# Reading an antibody interface on a DUF3144 protein

The antibody Fv studied here covers a mostly helical surface of a bacterial DUF3144 domain-containing protein. The patch mixes leucines and alanines with histidines and charged side chains, and takes in short stretches of loop.

Target sequence: MTHDDRDNETWLLDATDEIVSAKAEIGFAAMTSIQRVTYCLWVADYGMRNAGDLTTAIDLFASFMRDGHVAAKEAGLPHSAHMFSLSIADLEARYLGLFDGVVNEIRAV

Starting antibody: VH: QVQLVQSGAEVKKPGASVKVSCKASGYTFTTYAINWVRQAPRQGLEWMGMIILDKGVTRYAQKFKDRVTMTRDTSTSTVYMELSSLRSEDTAVYYCARYGASFPLYGFDYWGQGTLVTVSS VL: DIVMTQTPLSLSVTPGQPASISCRSSESLLLSYGDNYLYWYLHKPGQPPQLLIYLASNRFSGVPDRFSGSGSGTDFTLKISRVEAEDVGVYYCMQDLKLPFTFGGGTKVEIK

Predicted complex (target, then binder):
């Protein structure tokens, strides 16, 4: 069977298009736990990619760390849950290395 | 293998500046932050700051914030730490250390060999 | 800043005997949802520091099982069940919960 061979950055952007639409239509709380963790991951990624820190992530979705942690635990995603349990400073310093492990974990669901 | 190789020892006069380099190999350079830690003679380890390599964002300990500058050159996989307005108490071995960014979440998992900076009148 | 206090300042140990090193932080290093953000390093003469224990109790790759970390919150302990000649050096605890990252003052271990 062929597998999705998109790199993780491209995959996340594509997944986010659907998730942003869902969030607009039904609200964050009504989304699935996978959708919620993916949205919170994208918020972190957006901040890190654009600012190199999480200032814009916090501006975009202030609760993304807490909500990402809750959603990751509900979905049974230990690496994602651990990442969202970090302090902001620790996540800023570690995020770029953790990205692939977290996205791979989400994609395997 | 992950390796951090630092520039050689330096002797400086008070008031001068020093720039120490740290060349990384064996991993994807921009995905791991680099921290700088120093040890003065008969003293403990002291964190100076870090640089997050993709955008070059820095975080400095308050003690050094007006005198330290950390930069990187992604084309050579090299990080630099520059300390200005040197004083005799800046005599120390300066280490670069990689901040672990994989699961499990390590602290400073790989260190450079250290660079002795001697500040003498 | 989080202050890290180590005791004792130095240990002189007969080979094969145990050693125990204490680290106390001025604030809890335990997050409500996570681990203790506490690390142990060994700084041997002529070498860079090396990671021994991460997140309070986990041995880093290649670290012998005679090293163990324990504790939570503000009180942490590194134990060496049987000290060997290659264990000589200065041991440091470090926290990465909050900036600035801070180290304990160090504990020198030597063989008598």
């Amino acid at each position: 069977m062929t597998h999705d061979d998109r790199d993780n950055e491209t995959w996340l952007l594509d997944a986010t298009d659907e998730i942003v639409s869902a969030k607009a239509e039904i609200g964050f709380a009504a989304m699935t736990s996978i959708q919620r963790v993916t949205y919170c991951l994208w918020v972190a990624d957006y901040g890190m990619r654009n600012a190199g820190d999480l200032t814009t992530a916090i501006d975009l979705f202030a609760s993304f760390m807490r909500d990402g942690h809750v959603a990751a635990k509900e979905a049974g995603l230990p690496h994602s849950a651990h990442m969202f349990s970090l302090s902001i400073a620790d996540l800023e310093a570690r995020y770029l290395g953790l990205f692939d492990g977290v996205v791979n974990e989400i994609r395997a669901v | 293998q992950v390796q951090l190789v630092q520039s050689g020892a330096e002797v400086k006069k008070p008031g001068a500046s020093v720039k120490v380099s740290c060349k990384a190999s064996g991993y994807t350079f921009t995905t791991y932050a680099i921290n700088w830690v120093r040890q003065a003679p008969r003293q403990g380890l002291e964190w100076m700051g870090m640089i997050i390599l993709d955008k070059g964002v820095t975080r400095y300990a308050q003690k050094f914030k007006d005198r330290v500058t950390m930069t990187r050159d992604t084309s050579t996989s090299t990080v630099y730490m520059e300390l200005s307005s040197l004083r005799s108490e800046d005599t120390a071995v300066y280490y670069c250390a990689r901040y672990g960014a994989s699961f499990p979440l390590y602290g400073f998992d790989y260190w450079g060999q250290g660079t002795l900076v001697t500040v003498s009148s | 800043d989080i202050v890290m206090t180590q005791t004792p300042l130095s240990l002189s140990v007969t080979p094969g005997q145990p050693a125990s090193i204490s680290c106390r932080s001025s604030e809890s290093l335990l997050l409500s949802y996570g681990d203790n953000y506490l690390y142990w390093y060994l700084h041997k003469p002529g070498q860079p520091p090396q990671l021994l224990i991460y997140l309070a109790s986990n041995r880093f790759s290649g670290v012998p099982d005679r090293f163990s970390g324990s504790g939570s919150g503000t009180d942490f302990t590194l134990k060496i069940s049987r000290v060997e000649a290659e264990d000589v050096g200065v041991y440091y605890c470090m926290q990465d919960l909050k900036l600035p990252f801070t180290f304990g003052g160090g504990t020198k271990v030597e063989i008598k």

All structures and binding effects here are a model's predictions, and experiments might show something different. HC and LC mark the antibody's heavy and light chains, each numbered sequentially. Every mutant is compared with the parent sequence, meaning the best design up to that point.

## CDR-H1 and CDR-L1

HC Thr31 rests against target Leu96 and shares a backbone hydrogen bond with target Gly97. What does HC Thr31→Asn do?

By the model, the mutant is more likely to bind, and it becomes the parent sequence. Asparagine keeps both contacts and also packs against target Gly97, while HC Lys55 picks up target Ala51. A closer fit against the helix may explain the gain.

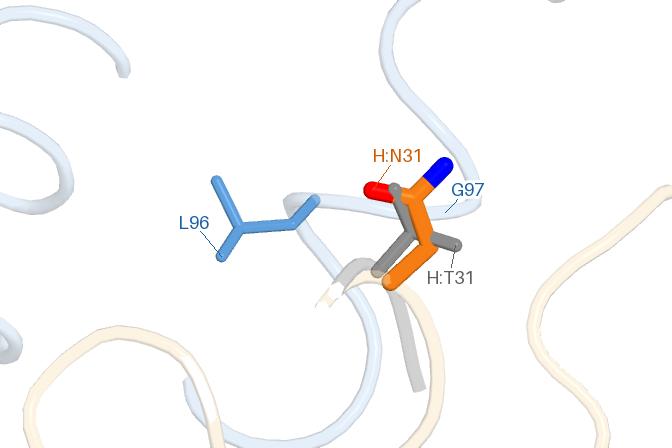
HC Thr31→Asn, with the old side chain in gray, the new one in orange, and target Leu96 and Gly97 in blue. Only one of the repeated predictions is pictured each time, with dashes for its possible hydrogen bonds; the text goes by what most predictions agree on, which may be fewer bonds.

LC Tyr37 leans on target Leu86. How does LC Tyr37→Ser fare?

Predicted binding becomes more likely, so the serine is carried forward. It makes no lasting target contact, but HC Ala33 now settles against target Ala93. Removing the ring may let neighbouring loops seat more comfortably.

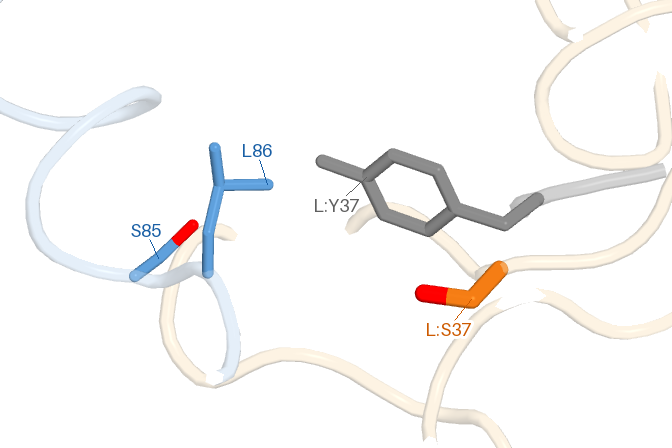
LC Tyr37→Ser beside target Ser85 and Leu86.

## CDR-H3 and its neighbours

HC Leu105 sits among target His82, Leu86, Arg94 and Leu98. What follows from HC Leu105→Gln?

The model rates this mutant far less likely to bind and cannot place it reliably on the target. A polar amide probably pays for shedding water in a site lined by two leucines.

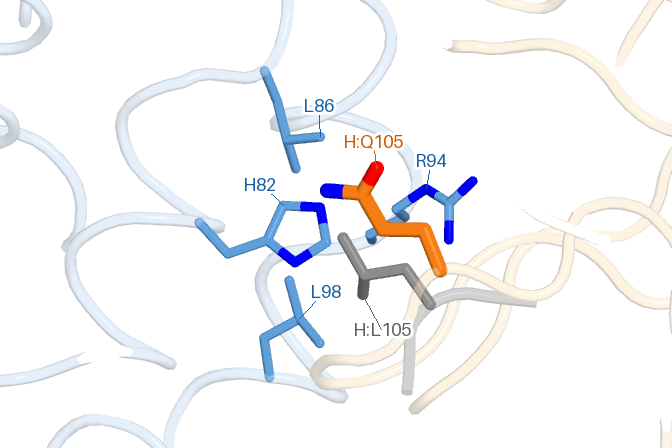
HC Leu105→Gln, overlaid on the parent's pose, with target His82, Leu86, Arg94 and Leu98.

Nearby, HC Phe103 contacts target His79, His82, Leu98 and Val102. What about HC Phe103→Pro?

Binding is predicted to be much less likely, and no dependable arrangement emerges. Proline removes a broad aromatic surface and constrains the backbone, and either could be responsible.

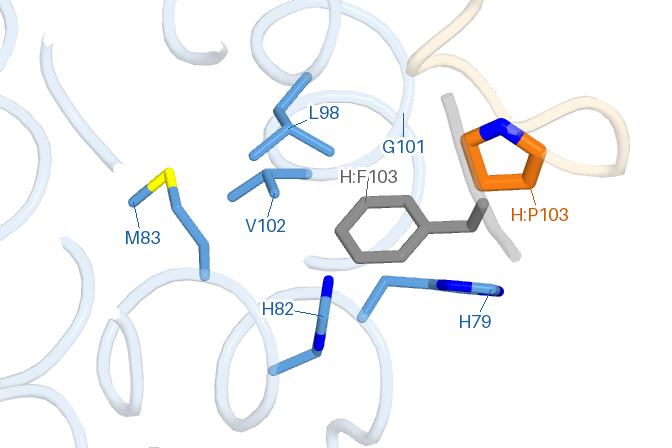
HC Phe103→Pro with target His79, His82, Leu98 and Val102.

LC Leu31 only grazes target His82, Ser85 and Leu86. Does LC Leu31→Ile make a difference?

The modelled chance of binding is about the same, and leucine stays. Isoleucine still brushes target His82 and Ser85, while HC Ala101 loses its packing against target Gly97. So light a contact apparently accommodates either isomer.

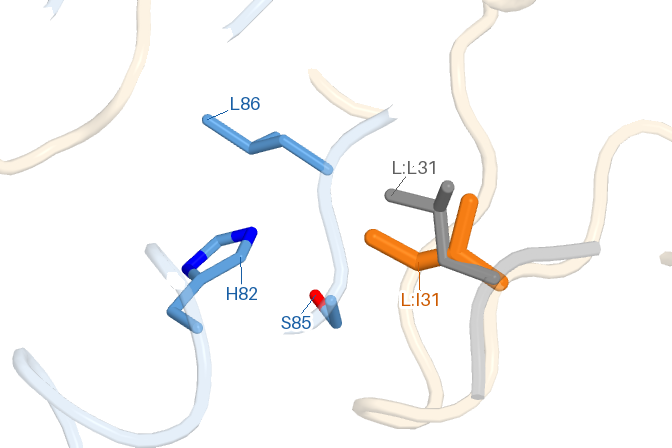
LC Leu31→Ile near target His82, Ser85 and Leu86.

## Across the heavy-chain loops

HC Lys55 hydrogen-bonds to the backbone of target Arg49 and lies against Gly52. HC Tyr99 hydrogen-bonds to target Asp90 and Arg94 and packs against Ala93 and Arg94, while the backbone of HC Tyr106 bonds to that same arginine. What happens with HC Lys55→Leu/Tyr99→Glu/Tyr106→Gln?

This mutant is far less likely to bind, by the model, and its position is uncertain. Lost hydrogen bonds or a new negative charge near target Asp90 could contribute, but no single substitution can be blamed.

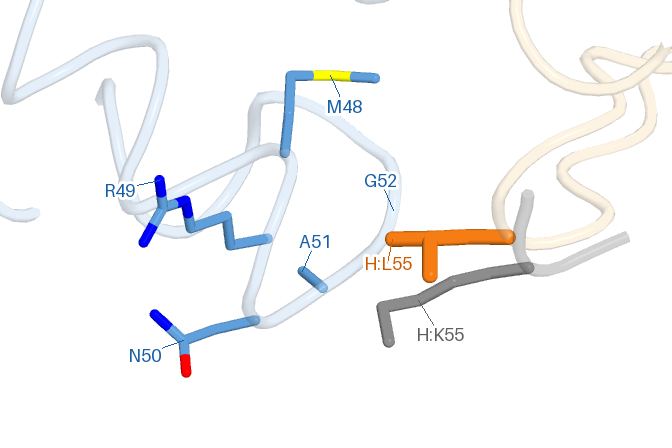
HC Lys55→Leu, overlaid on the parent's pose, with target Met48 through Gly52.

HC Asn31 contacts target Leu96 and Gly97, HC Phe103 lies among target His79, His82, Leu98 and Val102, and LC Ser32 skims target His69 and Ser85. How does HC Asn31→Val/HC Phe103→Trp/LC Ser32→Tyr compare?

The computed likelihood of binding falls sharply, leaving no trustworthy complex to inspect. Tryptophan may be too large for the phenylalanine's site, though the other two substitutions could matter as much.

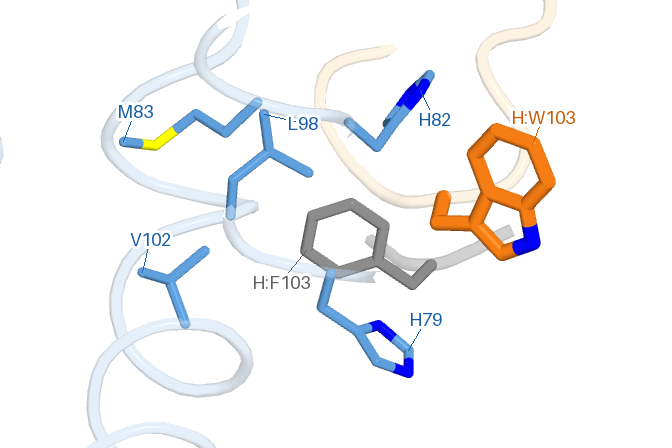
HC Phe103→Trp with target His79, His82, Met83, Leu98 and Val102.

The methyl group of HC Ala33 meets target Ala93. What is the effect of HC Ala33→Glu?

The model finds binding far less likely and settles on no clear placement. A close alanine-to-alanine contact probably leaves little room for a longer side chain, especially a charged one.

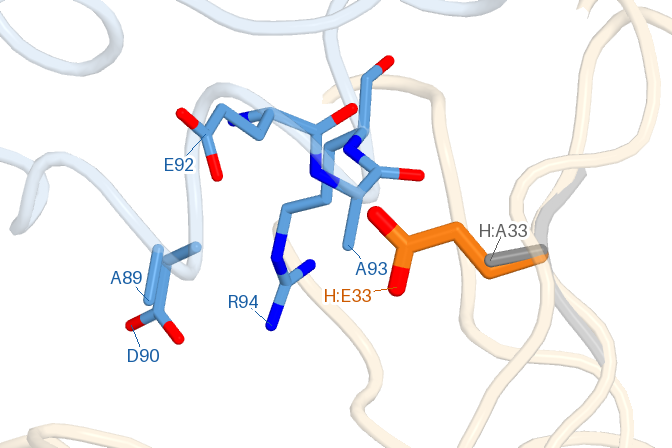
HC Ala33→Glu, overlaid on the parent's pose, with target Asp90, Glu92, Ala93 and Arg94.

HC Leu105 touches the positively charged target Arg94 as well as His82, Leu86 and Leu98. What does HC Leu105→Asp bring?

It makes predicted binding much less likely, with no reliable structure. As with glutamine, burying a polar group seems costly, and the nearby arginine does not appear to compensate.

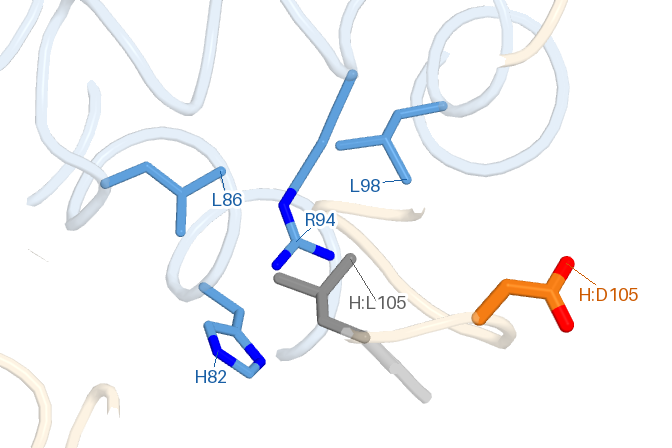
HC Leu105→Asp, overlaid on the parent's pose, with target His82, Leu86, Arg94 and Leu98.

## CDR-L3 and CDR-L1

LC Leu97 hydrogen-bonds through its backbone to target Ser87. How is LC Leu97→Phe received?

In the model, this mutant is far less likely to bind and has no well-defined position. The backbone contact does not explain the result, though the rigid ring might crowd its surroundings.

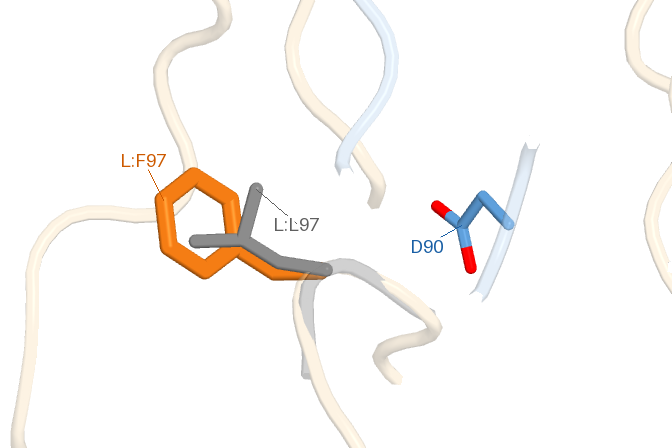
LC Leu97→Phe, overlaid on the parent's pose, near target Asp90.

LC Tyr33 lies against target His69, Ala81 and His82. Where does LC Tyr33→Arg lead?

The predicted chance of binding drops steeply, and the new contacts cannot be read with confidence. A long, positively charged side chain may be a poor partner for this patch of histidines and alanine.

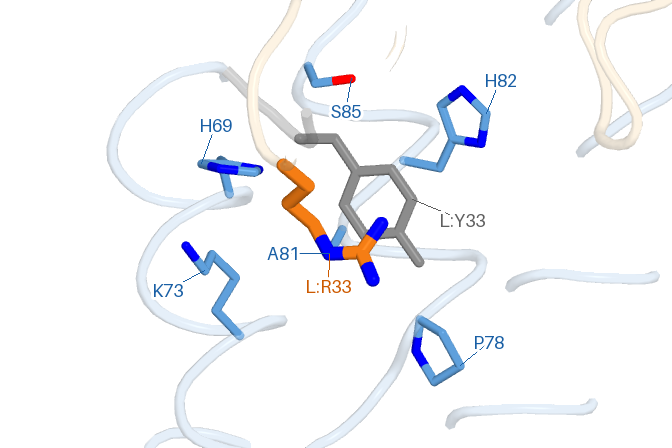
LC Tyr33→Arg, overlaid on the parent's pose, with target His69, Lys73, Ala81 and His82.

On either side of that tyrosine, LC Ser32 lightly touches target His69 and Ser85, and LC Asp35 hydrogen-bonds to target His82. What comes of LC Ser32→Gln/Tyr33→Asn/Asp35→Glu?

The model judges binding more likely, and all three substitutions enter the parent sequence. LC Gln32 packs against target His69, while LC Asn33 hydrogen-bonds to target His82 and nestles against it and Ser85. LC Glu35 packs against target His82 without the former hydrogen bond, and LC Leu55 reaches that histidine too. The loop plausibly fits this polar patch better, but the credit belongs to the group.

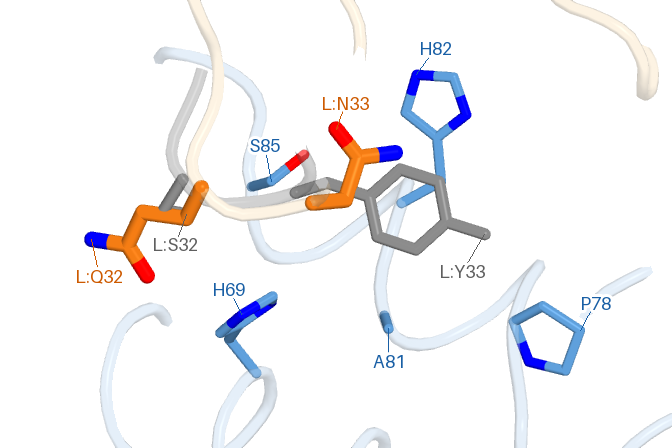
LC Ser32→Gln/Tyr33→Asn with target His69, Ala81, His82 and Ser85.

## Contacts from both chains

HC Asn31 contacts target Gly97, HC Lys55 bonds to the backbone of target Arg49 and touches Ala51 and Gly52, and LC Asn33 engages target His82 and Ser85. What results from HC Asn31→Ser/HC Lys55→Met/LC Asn33→Arg?

Binding becomes far less likely by the model, which offers no firm arrangement. Arginine at LC position 33 was unfavorable alone and is a reasonable suspect, but methionine also cannot supply the lysine's hydrogen bond, and the effects are not separated.

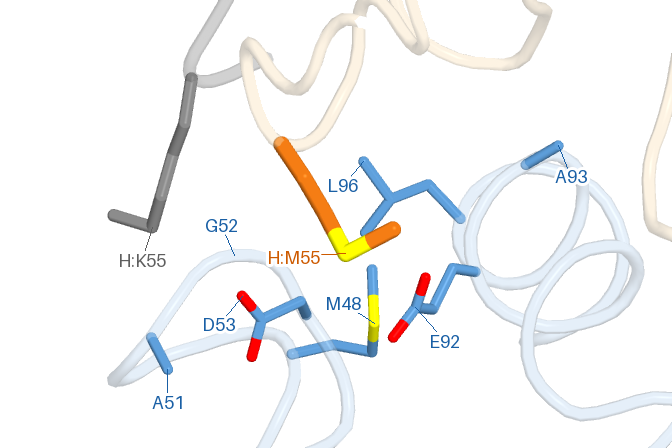
HC Lys55→Met, overlaid on the parent's pose, with target Met48, Ala51, Gly52 and Asp53.

LC Leu97 still makes its backbone hydrogen bond to target Ser87. What does LC Leu97→Glu change?

The predicted likelihood of binding hardly moves, and the parent sequence is kept. Glutamate only brushes target Ser87 and Asp90, and LC Leu31 loses its packing against target Ser85. Set beside the phenylalanine result, this suggests that shape matters more here than charge.

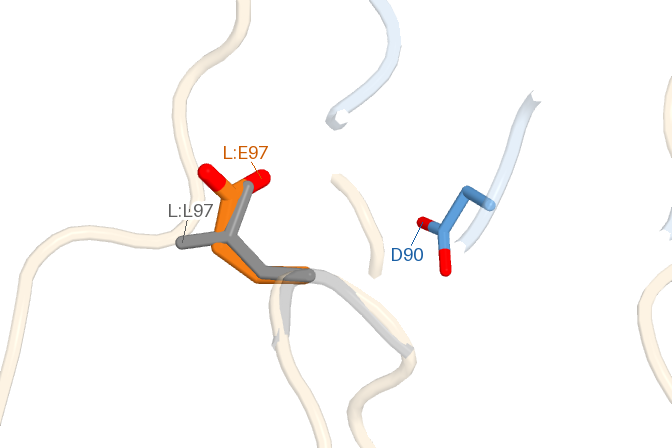
LC Leu97→Glu near target Asp90.

With HC Ala33 facing target Ala93, how does HC Ala33→Val turn out?

The mutant is computed to be much less likely to bind, with no credible placement. Since nonpolar valine and charged glutamate both fare badly, size is the likeliest limit.

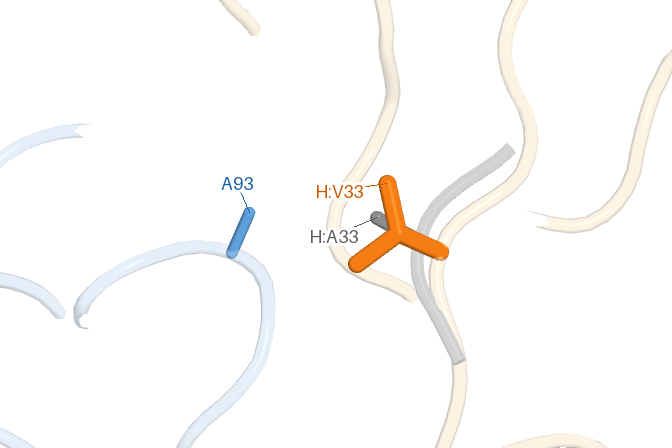
HC Ala33→Val opposite target Ala93.

LC Asn33 hydrogen-bonds to target His82 and packs against it and Ser85. What happens on making LC Asn33→Phe?

By the model, binding is less likely, so asparagine stays. The ring lies against target Pro78, Ala81 and His82, and HC Lys55 gains target Asn50. However, the hydrogen bond disappears, as does the packing of LC Leu31 against target Ser85 and of LC Leu55 against target His82. The small amide seems to help hold these contacts together.

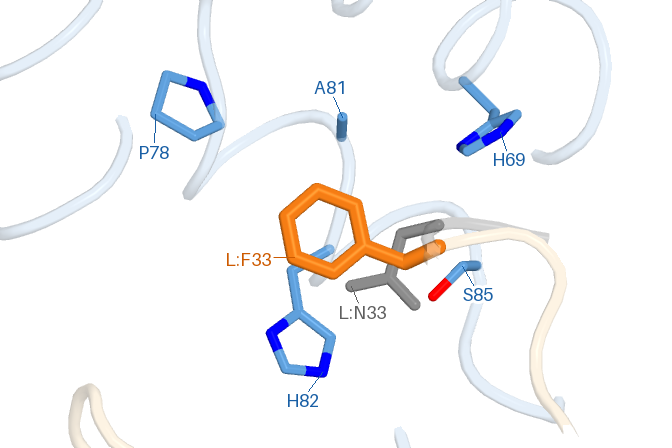
LC Asn33→Phe with target Pro78, Ala81, His82 and Ser85.

HC Leu105 remains surrounded by target His82, Leu86, Arg94 and Leu98. How does the similarly sized replacement HC Leu105→Asn perform?

The model makes it far less likely to bind and gives no dependable complex. Glutamine, aspartate and asparagine all point toward a need for nonpolar packing here.

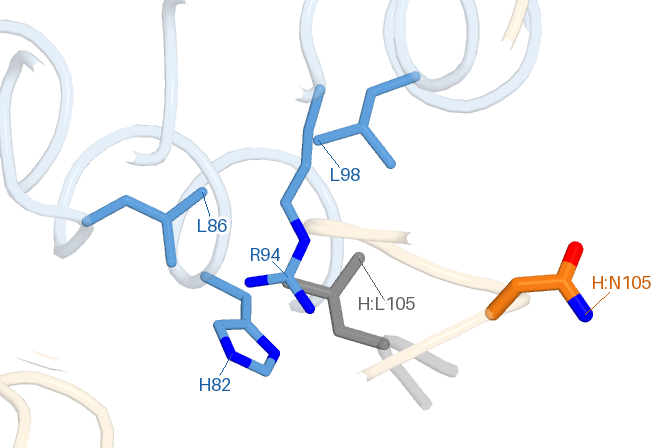
HC Leu105→Asn, overlaid on the parent's pose, with target His82, Leu86, Arg94 and Leu98.

## The whole interface

The best design of the series combines HC Thr31→Asn with LC Ser32→Gln/Tyr33→Asn/Asp35→Glu/Tyr37→Ser. It is predicted to be far more likely to bind than the start, and its interface is modelled with confidence.

Final sequence: VH: QVQLVQSGAEVKKPGASVKVSCKASGYTFTNYAINWVRQAPRQGLEWMGMIILDKGVTRYAQKFKDRVTMTRDTSTSTVYMELSSLRSEDTAVYYCARYGASFPLYGFDYWGQGTLVTVSS VL: DIVMTQTPLSLSVTPGQPASISCRSSESLLLQNGENSLYWYLHKPGQPPQLLIYLASNRFSGVPDRFSGSGSGTDFTLKISRVEAEDVGVYYCMQDLKLPFTFGGGTKVEIK

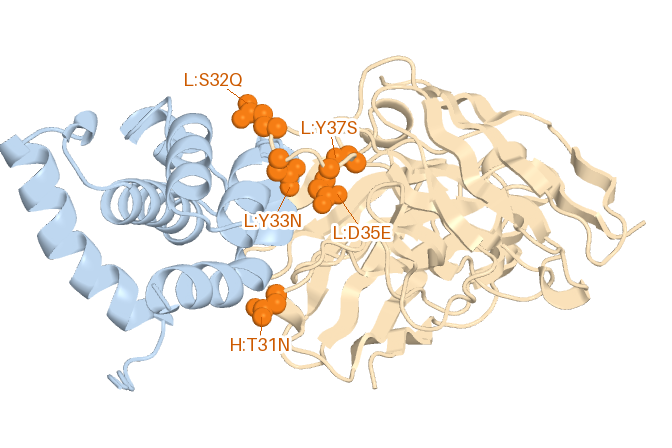
The final complex, with the target in pale blue, the antibody in pale orange, and side chains that differ from the start as orange spheres.

The predictions favor a hydrophobic CDR-H3, with HC Phe103 and Leu105 covering the surface around target His82 and Leu98, and a very small side chain at HC position 33 opposite target Ala93. Target Arg94 receives hydrogen bonds from HC Tyr99 and the HC Gly100 backbone, plus a salt bridge from LC Asp96, while HC Lys55 and Arg59 engage target Arg49 and Glu92. None of these polar partners is tested alone.

Around this core, the model prefers asparagine to threonine at HC position 31, serine to tyrosine at LC position 37, and the polar set of LC Gln32, Asn33 and Glu35 beside target His69, His82 and Ser85. It argues against polar residues at HC position 105, proline at HC position 103, side chains larger than alanine at HC position 33, arginine or phenylalanine at LC position 33, and phenylalanine at LC position 97.